# Fitting a minibinder to a retroviral-type peptidase

The target was the retroviral-type peptidase A2A from Crocosphaera watsonii, possibly a single domain of it: MPVIIVDHTFLGNKTLDDLSLWVTPITLHNGEKKRTIQMLLDTGAQRTVISFDAQELLNLPTRGESLRGSGITGNSQYMVQNLDRLEIGSIVFSDIEILIGQLPKHFSRYQIDGILGGDILKNLTLILNYPEKRLRIEKQIVSC

The starting binder had 71 residues: SKEKIIVKVKMELDGIPIEVNLGYASKEDLEAWLKYFEKAIDGELPYSSALNYRINKKIVEKIKELLKELQ

The predicted pose of the binder on its target:
Amino acid sequence: MPVIIVDHTFLGNKTLDDLSLWVTPITLHNGEKKRTIQMLLDTGAQRTVISFDAQELLNLPTRGESLRGSGITGNSQYMVQNLDRLEIGSIVFSDIEILIGQLPKHFSRYQIDGILGGDILKNLTLILNYPEKRLRIEKQIVSC
Amino acid sequence: SKEKIIVKVKMELDGIPIEVNLGYASKEDLEAWLKYFEKAIDGELPYSSALNYRINKKIVEKIKELLKELQ
Repeated sequence: MPVIIVDHTFLGNKTLDDLSLWVTPITLHNGEKKRTIQMLLDTGAQRTVISFDAQELLNLPTRGESLRGSGITGNSQYMVQNLDRLEIGSIVFSDIEILIGQLPKHFSRYQIDGILGGDILKNLTLILNYPEKRLRIEKQIVSC
Repeated sequence: SKEKIIVKVKMELDGIPIEVNLGYASKEDLEAWLKYFEKAIDGELPYSSALNYRINKKIVEKIKELLKELQ
């Protein structure tokens, strides 16, 4: 009954090997701009965030509404922007709100440019296979 | 002979279901996994956000439980 939307392995991935952090490639679209970035899966983050570097590459506006929030780096200000599409494997999220802000500095060394939070991860199931270094994400089918 | 068991840890964090699969594991495999996850916990920054810290803690709890059963 569950639909598999992501199922791939991360052999040789240092973020998993060194830090026990699960990342997945996510494709973001803003108009004609398209960029695939590595995003950390974080059930403890309420909102999905991307780096200023990703903002620049996607040509997202540098001015906009701000939000204050607690996150990985403590209390931070985040810029709010609309993103045309966010693709996770076979699922596409359209016209979503995304936060832009400072990520922990060690993320850049591991090329992590975003945090995929609960706003996207809700209604998904995460299956983390450590021996195979395999990430599976399933979409739950809502029953009545 | 030495037995291997299927090790899965199910949890729900912030309303999101998570299944951790450690595959087929002997006692020696479990001891190795315990060291791996305890090292990961020690290396995580102490803050209120629950990156992988809560996942690793629950995995460690399960591994310790299984190791007691295999004595």

At the site, the binder's second strand lay alongside a target strand, with binder P17, E19 and N21 making backbone hydrogen bonds to target L126, L128 and Y130. Binder I16, I18, V20 and L22 covered a largely hydrophobic surface running from target T43 to Y130, while the binder's second helix reached the target loops around S20 and D42. All structures and binding effects here were computed, and experiments would be needed to confirm them.

Each design was built on the incumbent, the best design so far, and compared with it. Replacements always refer to the binder.

## The paired strand and its flanks

The first design combined L13Q, in the first strand, with Y36F, in the first helix. L13 had only grazed target T43, and Y36 target S20. Predicted affinity was far lower, and no reliable bound arrangement emerged. Such faint contacts did not explain the loss, although a polar glutamine might have unsettled the binder's own fold.

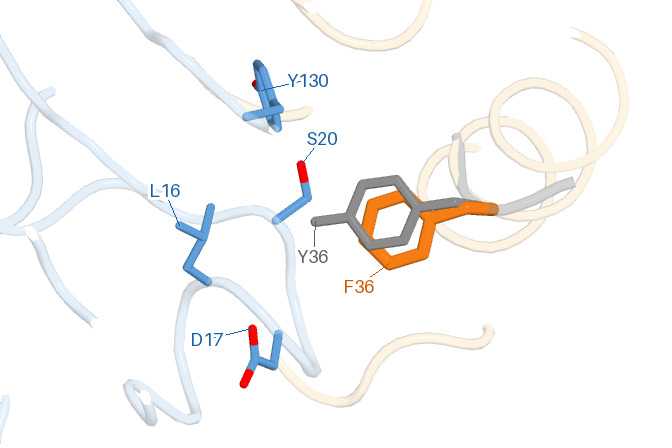
Y36F laid onto the earlier pose near target L16, D17, S20 and Y130, with the old side chain gray, the new one orange and target residues blue. Each close-up shows one of several predicted models, with close polar atoms joined by dashes; the text goes by what most predictions agree on, which may be fewer bonds.

Next came N21L and L51H. N21 had rested against target N129, and L51, in the second helix, against target D42. The pair lowered predicted affinity. The new leucine kept the strand bonds and reached target I127, and the histidine hydrogen-bonded to target T43. However, binder D14 lost contact with that threonine and binder N52 lost its bond to target S20, so the new interactions may not have repaid those displaced.

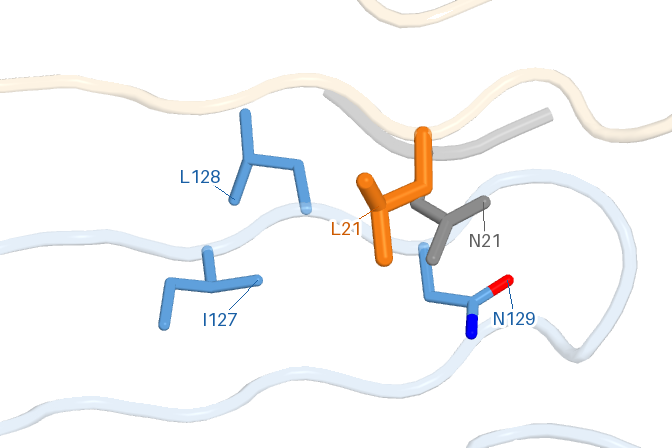
N21L beside target I127, L128 and N129.

N21Y changed the same neighbor of target N129, this time together with A25L, at a second-strand position with no steady target contact. Predicted affinity was far higher, and both replacements entered the incumbent. Y21 made the same contacts as the asparagine, L25 stayed off the target, and binder Y47 gained contact with target L21. The ring may have covered target N129 better, or the leucine may have steadied the binder's strand; this design could not separate the two.

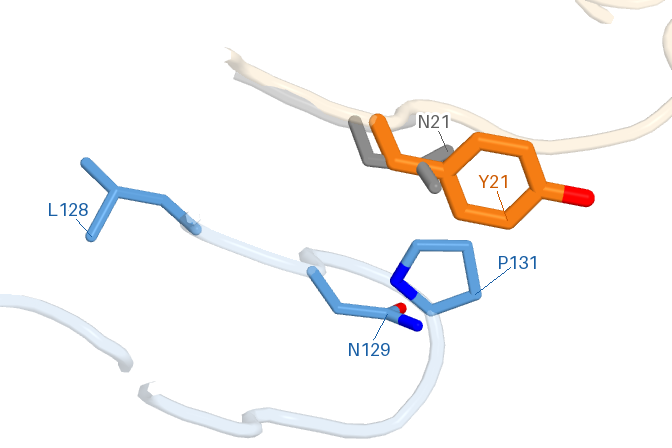
N21Y beside target L128, N129 and P131.

I16A was then paired with Y21F. I16 had nestled among target T43, L121 and L126, while Y21 lay against target N129. The result was a far lower predicted affinity. F21 preserved the tyrosine's contacts, but A16 only brushed target T43, L121 and L124. An underfilled hydrophobic pocket seemed the likelier cause, though loss of the tyrosine hydroxyl could have contributed.

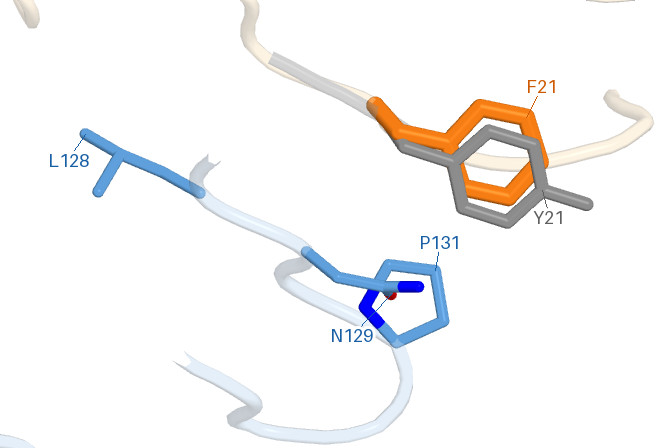
Y21F with target L128, N129 and P131.

Another design carried L22I and N52S. L22 had touched target Y130, and N52, in the second helix, had hydrogen-bonded to the backbone of target S20. Predicted affinity was about the same, so the incumbent stayed. I22 still met target Y130, and S52 kept the bond while lying against target S20. Each new side chain apparently supplied the chemistry of the old, one hydrophobic and the other small and polar.

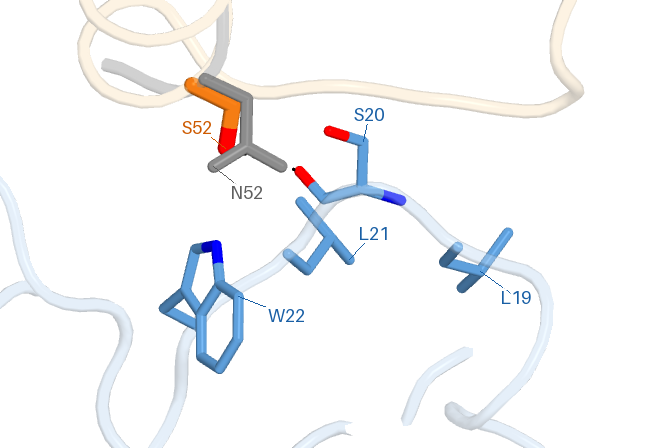
N52S near target L19, S20, L21 and W22.

Y21H, made alone, put a smaller, more polar ring where the tyrosine met target N129. It left predicted affinity essentially unchanged and was not kept. H21 retained the backbone bonds and touched target I127 and N129, while binder V20 lost contact with target L128. The position evidently did not require tyrosine in particular, perhaps because another flat ring could cover the same surface.

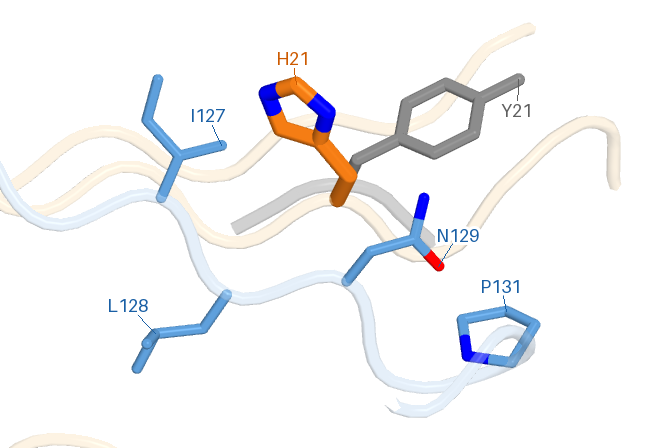
Y21H alongside target I127, L128, N129 and P131.

## Around target L40 to T43

G23F and S49W enlarged two small residues. G23, in the second strand, had skimmed target P131, and S49, in a loop, had lightly touched target L21 and L40. Predicted affinity fell far below the incumbent's, and the complex could not be modelled with confidence. Either ring might have lacked room, or the backbone might have needed glycine's flexibility, but there were no dependable contacts to decide the matter.

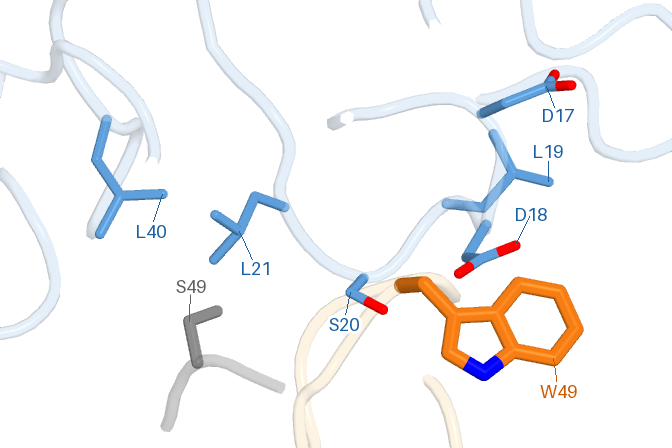
S49W laid onto the earlier pose, among target D17, D18, L19, S20, L21 and L40.

The single replacement L51M altered a helix residue that lay against target D42 and T43 in the incumbent. Predicted affinity was higher, and this design became the incumbent, now carrying N21Y, A25L and L51M. M51 held both contacts and added target L41. Methionine is longer and more flexible than leucine, which probably let it follow the target surface more closely without burying a strongly polar group.

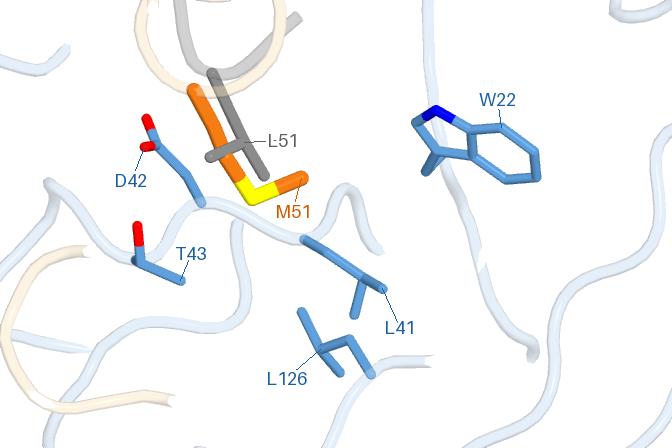
L51M with target W22, L41, D42, T43 and L126.

## Along the strand, from target L121 to Y130

I16V shortened the residue lodged among target T43, L121 and L126, and its partner E19R reversed a charge where the binder's backbone bonded to target L126 and L128. Predicted affinity barely moved, and neither was retained. V16 reached the same pocket residues, while R19 kept the backbone bonds, touched target I127 and formed a salt bridge with target E138. Valine, branched like isoleucine, seemed an adequate filler, and the salt bridge brought no evident net gain.

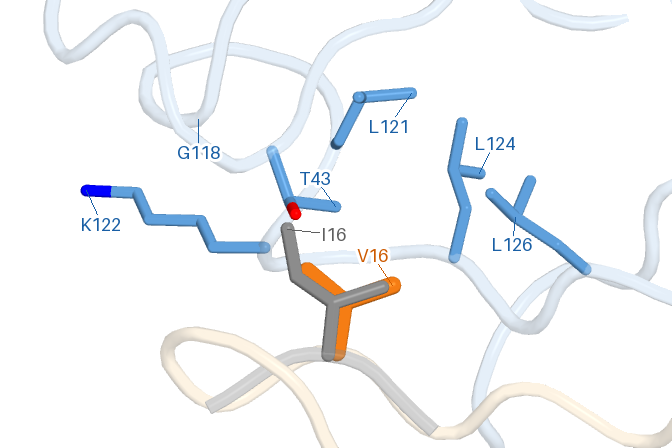
I16V among target T43, G118, L121, K122, L124 and L126.

The same pocket residue and backbone-bonded glutamate were next changed by I16M and E19D. This time predicted affinity was far lower. M16 still touched the same target residues, and D19 kept the strand bonds and met target I127. Elsewhere, binder D14 lost its bond to target G44, and binder Y47 left target Y110. Unbranched methionine may have fitted the pocket poorly, or aspartate, which is seldom favored in strands, may have weakened the pairing.

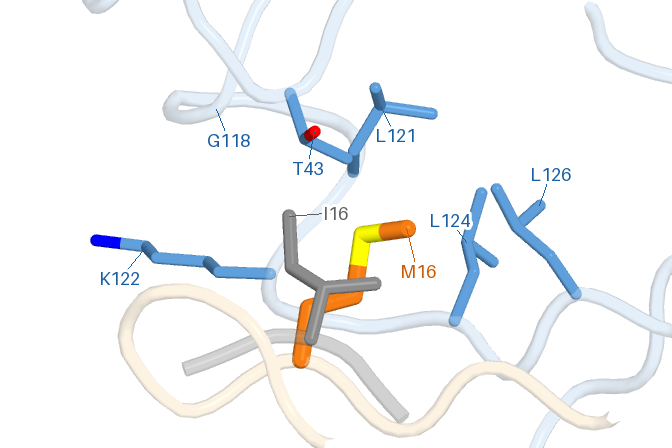
I16M among target T43, G118, L121, K122, L124 and L126.

Y21N restored the original residue opposite target N129, while L22I changed a neighbor of target Y130. Together they gave a lower predicted affinity. N21 maintained the tyrosine's contacts, but I22 now only grazed target P131. Binder I16, Y47 and I59 also lost contact with target L126, Y110 and Y130, respectively. Since L22I had been tolerated earlier and L25 was still present, the result suggested that the ring at position 21 mattered, without proving it.

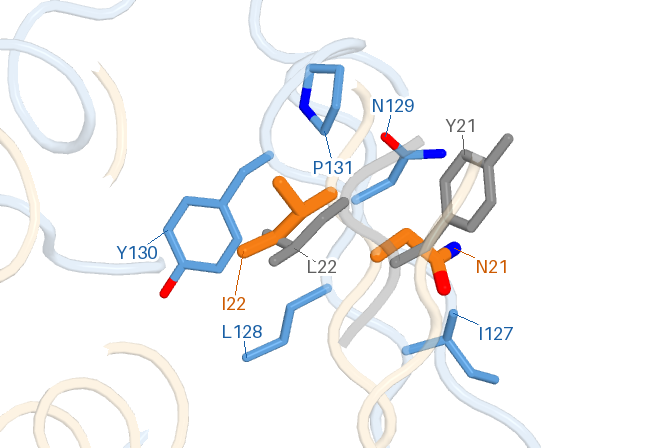
Y21N and L22I along target I127, L128, N129, Y130 and P131.

I16F put a ring where isoleucine had met target T43, L121 and L126, and E19A trimmed the residue paired with target L126 and L128. Predicted affinity came out far lower. F16 reached target G118 and K122 but left target L126, and binder D14 lost its hold on target T43 and G44. A19 preserved the backbone bonds, so the more plausible culprit was a ring too bulky to sit as isoleucine had.

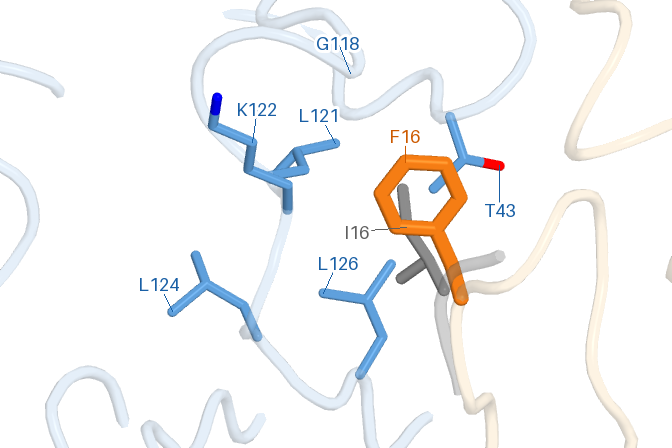
I16F among target T43, G118, L121, K122, L124 and L126.

P17K and I18V changed adjacent strand positions. P17 had touched target T125 and bonded to the backbone of target L126, while I18 lay over target L126 and L128. With predicted affinity roughly level, the incumbent remained. K17 added a backbone bond to target L124 and contact with target Q140, and V18 kept both leucine contacts. Lysine has the backbone NH that proline lacks, but the longer pairing may have been offset by binder D14 losing its bonds to target T43 and G44.

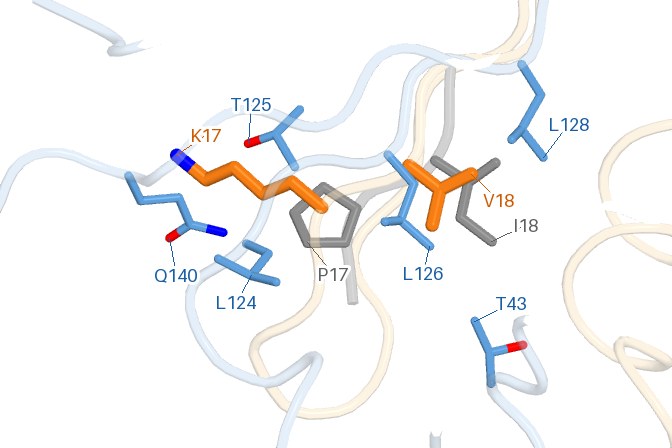
P17K and I18V with target T43, L124, T125, L126, L128 and Q140.

## The second helix and the neighboring strand

A50E introduced a charge at a second-helix position that had no consistent target contact. It made no appreciable difference to predicted affinity and was not carried forward. E50 only brushed target D42 and G44, although binder M51 gained a backbone hydrogen bond to target D42. Position 50 probably lay too near the rim for the glutamate to matter much.

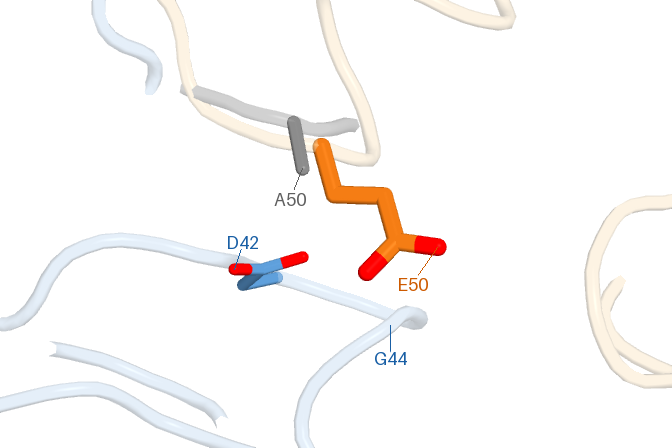
A50E near target D42 and G44.

E19V was combined with I55Y. E19 had paired with target L126 and L128, and I55, in the second helix, had just reached target L128 and Y130. This design had a lower predicted affinity. V19 kept the pairing, while Y55 pressed against both of its target neighbors and hydrogen-bonded to target Y130. The binder shifted, however, pulling its V20 off target L128 and its Y47 off target H106 and Y110. Making room for tyrosine may have cost more than the new bond returned.

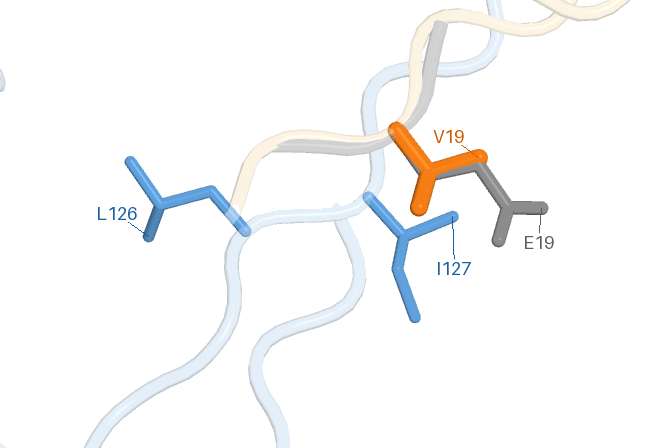
E19V beside target L126 and I127.

E19R was then made alone, again at the position backbone-bonded to target L126 and L128. Predicted affinity stayed about where it was, leaving the incumbent in place. R19 kept those bonds and touched target I127, but the earlier salt bridge with target E138 did not reappear. This position seemed to contribute mainly through its backbone, and the result supported the view that I16V had been close to neutral too.

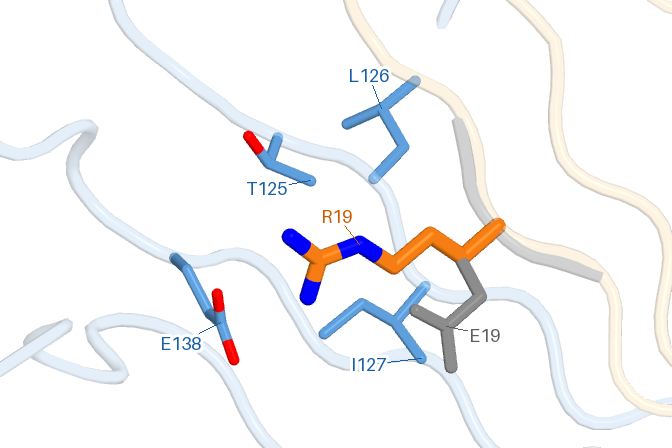
E19R with target T125, L126, I127 and E138.

I16Y came with S49M. I16 had filled the space by target T43, L121 and L126, and S49 had lightly contacted target S20, L21 and L40. A far lower predicted affinity followed. In a shifted pose, Y16 met target T43, G118 and K122 but neither pocket leucine, M49 merely skimmed target D42, and binder Y47 lost target H106 and Y110. As with phenylalanine, the ring probably did not fit the pocket, though added bulk at position 49 could have shared the blame.

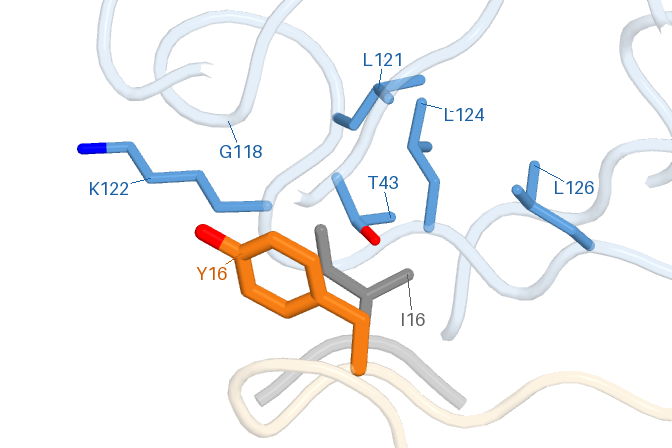
I16Y among target T43, G118, L121, K122, L124 and L126.

## The interface as a whole

The best design overall carried N21Y, A25L and L51M, with a confidently modelled interface and a far higher predicted affinity than the start: SKEKIIVKVKMELDGIPIEVYLGYLSKEDLEAWLKYFEKAIDGELPYSSAMNYRINKKIVEKIKELLKELQ

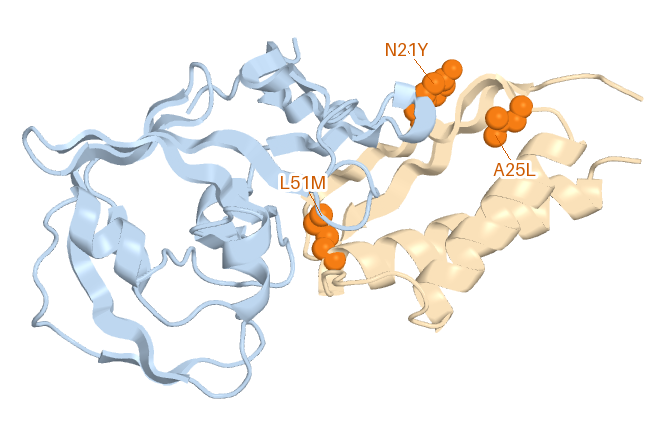
The final complex, with the target pale blue, the binder pale orange and the side chains changed by N21Y, A25L and L51M as orange spheres.

For this target, the predictions favored a binder strand whose backbone paired with target L126, L128 and Y130, with hydrophobic side chains at binder positions 16, 18, 20 and 22. Position 16 appeared the most selective: isoleucine or valine suited it, whereas every design with alanine, methionine or an aromatic ring there fared far worse, always alongside a second replacement. Position 19 accepted glutamate or arginine. Position 21 did best with tyrosine or histidine, in designs that also carried L25, whose own contribution was never isolated.

Beyond the strand, the predictions favored methionine at binder position 51 against target L41 to T43, and accepted a small hydrogen-bonding residue at 52. In the best design, binder W33, F37 and I59 surrounded target Y130, binder D14 bonded to target T43 and G44, and binder Y47 lay against target H106 and Y110. On the evidence of paired replacements, the changes to avoid were bulky residues at binder positions 23, 49 and 55, aspartate at 19, and L13Q with Y36F. Extra hydrogen bonds brought no predicted gain when existing contacts were given up for them.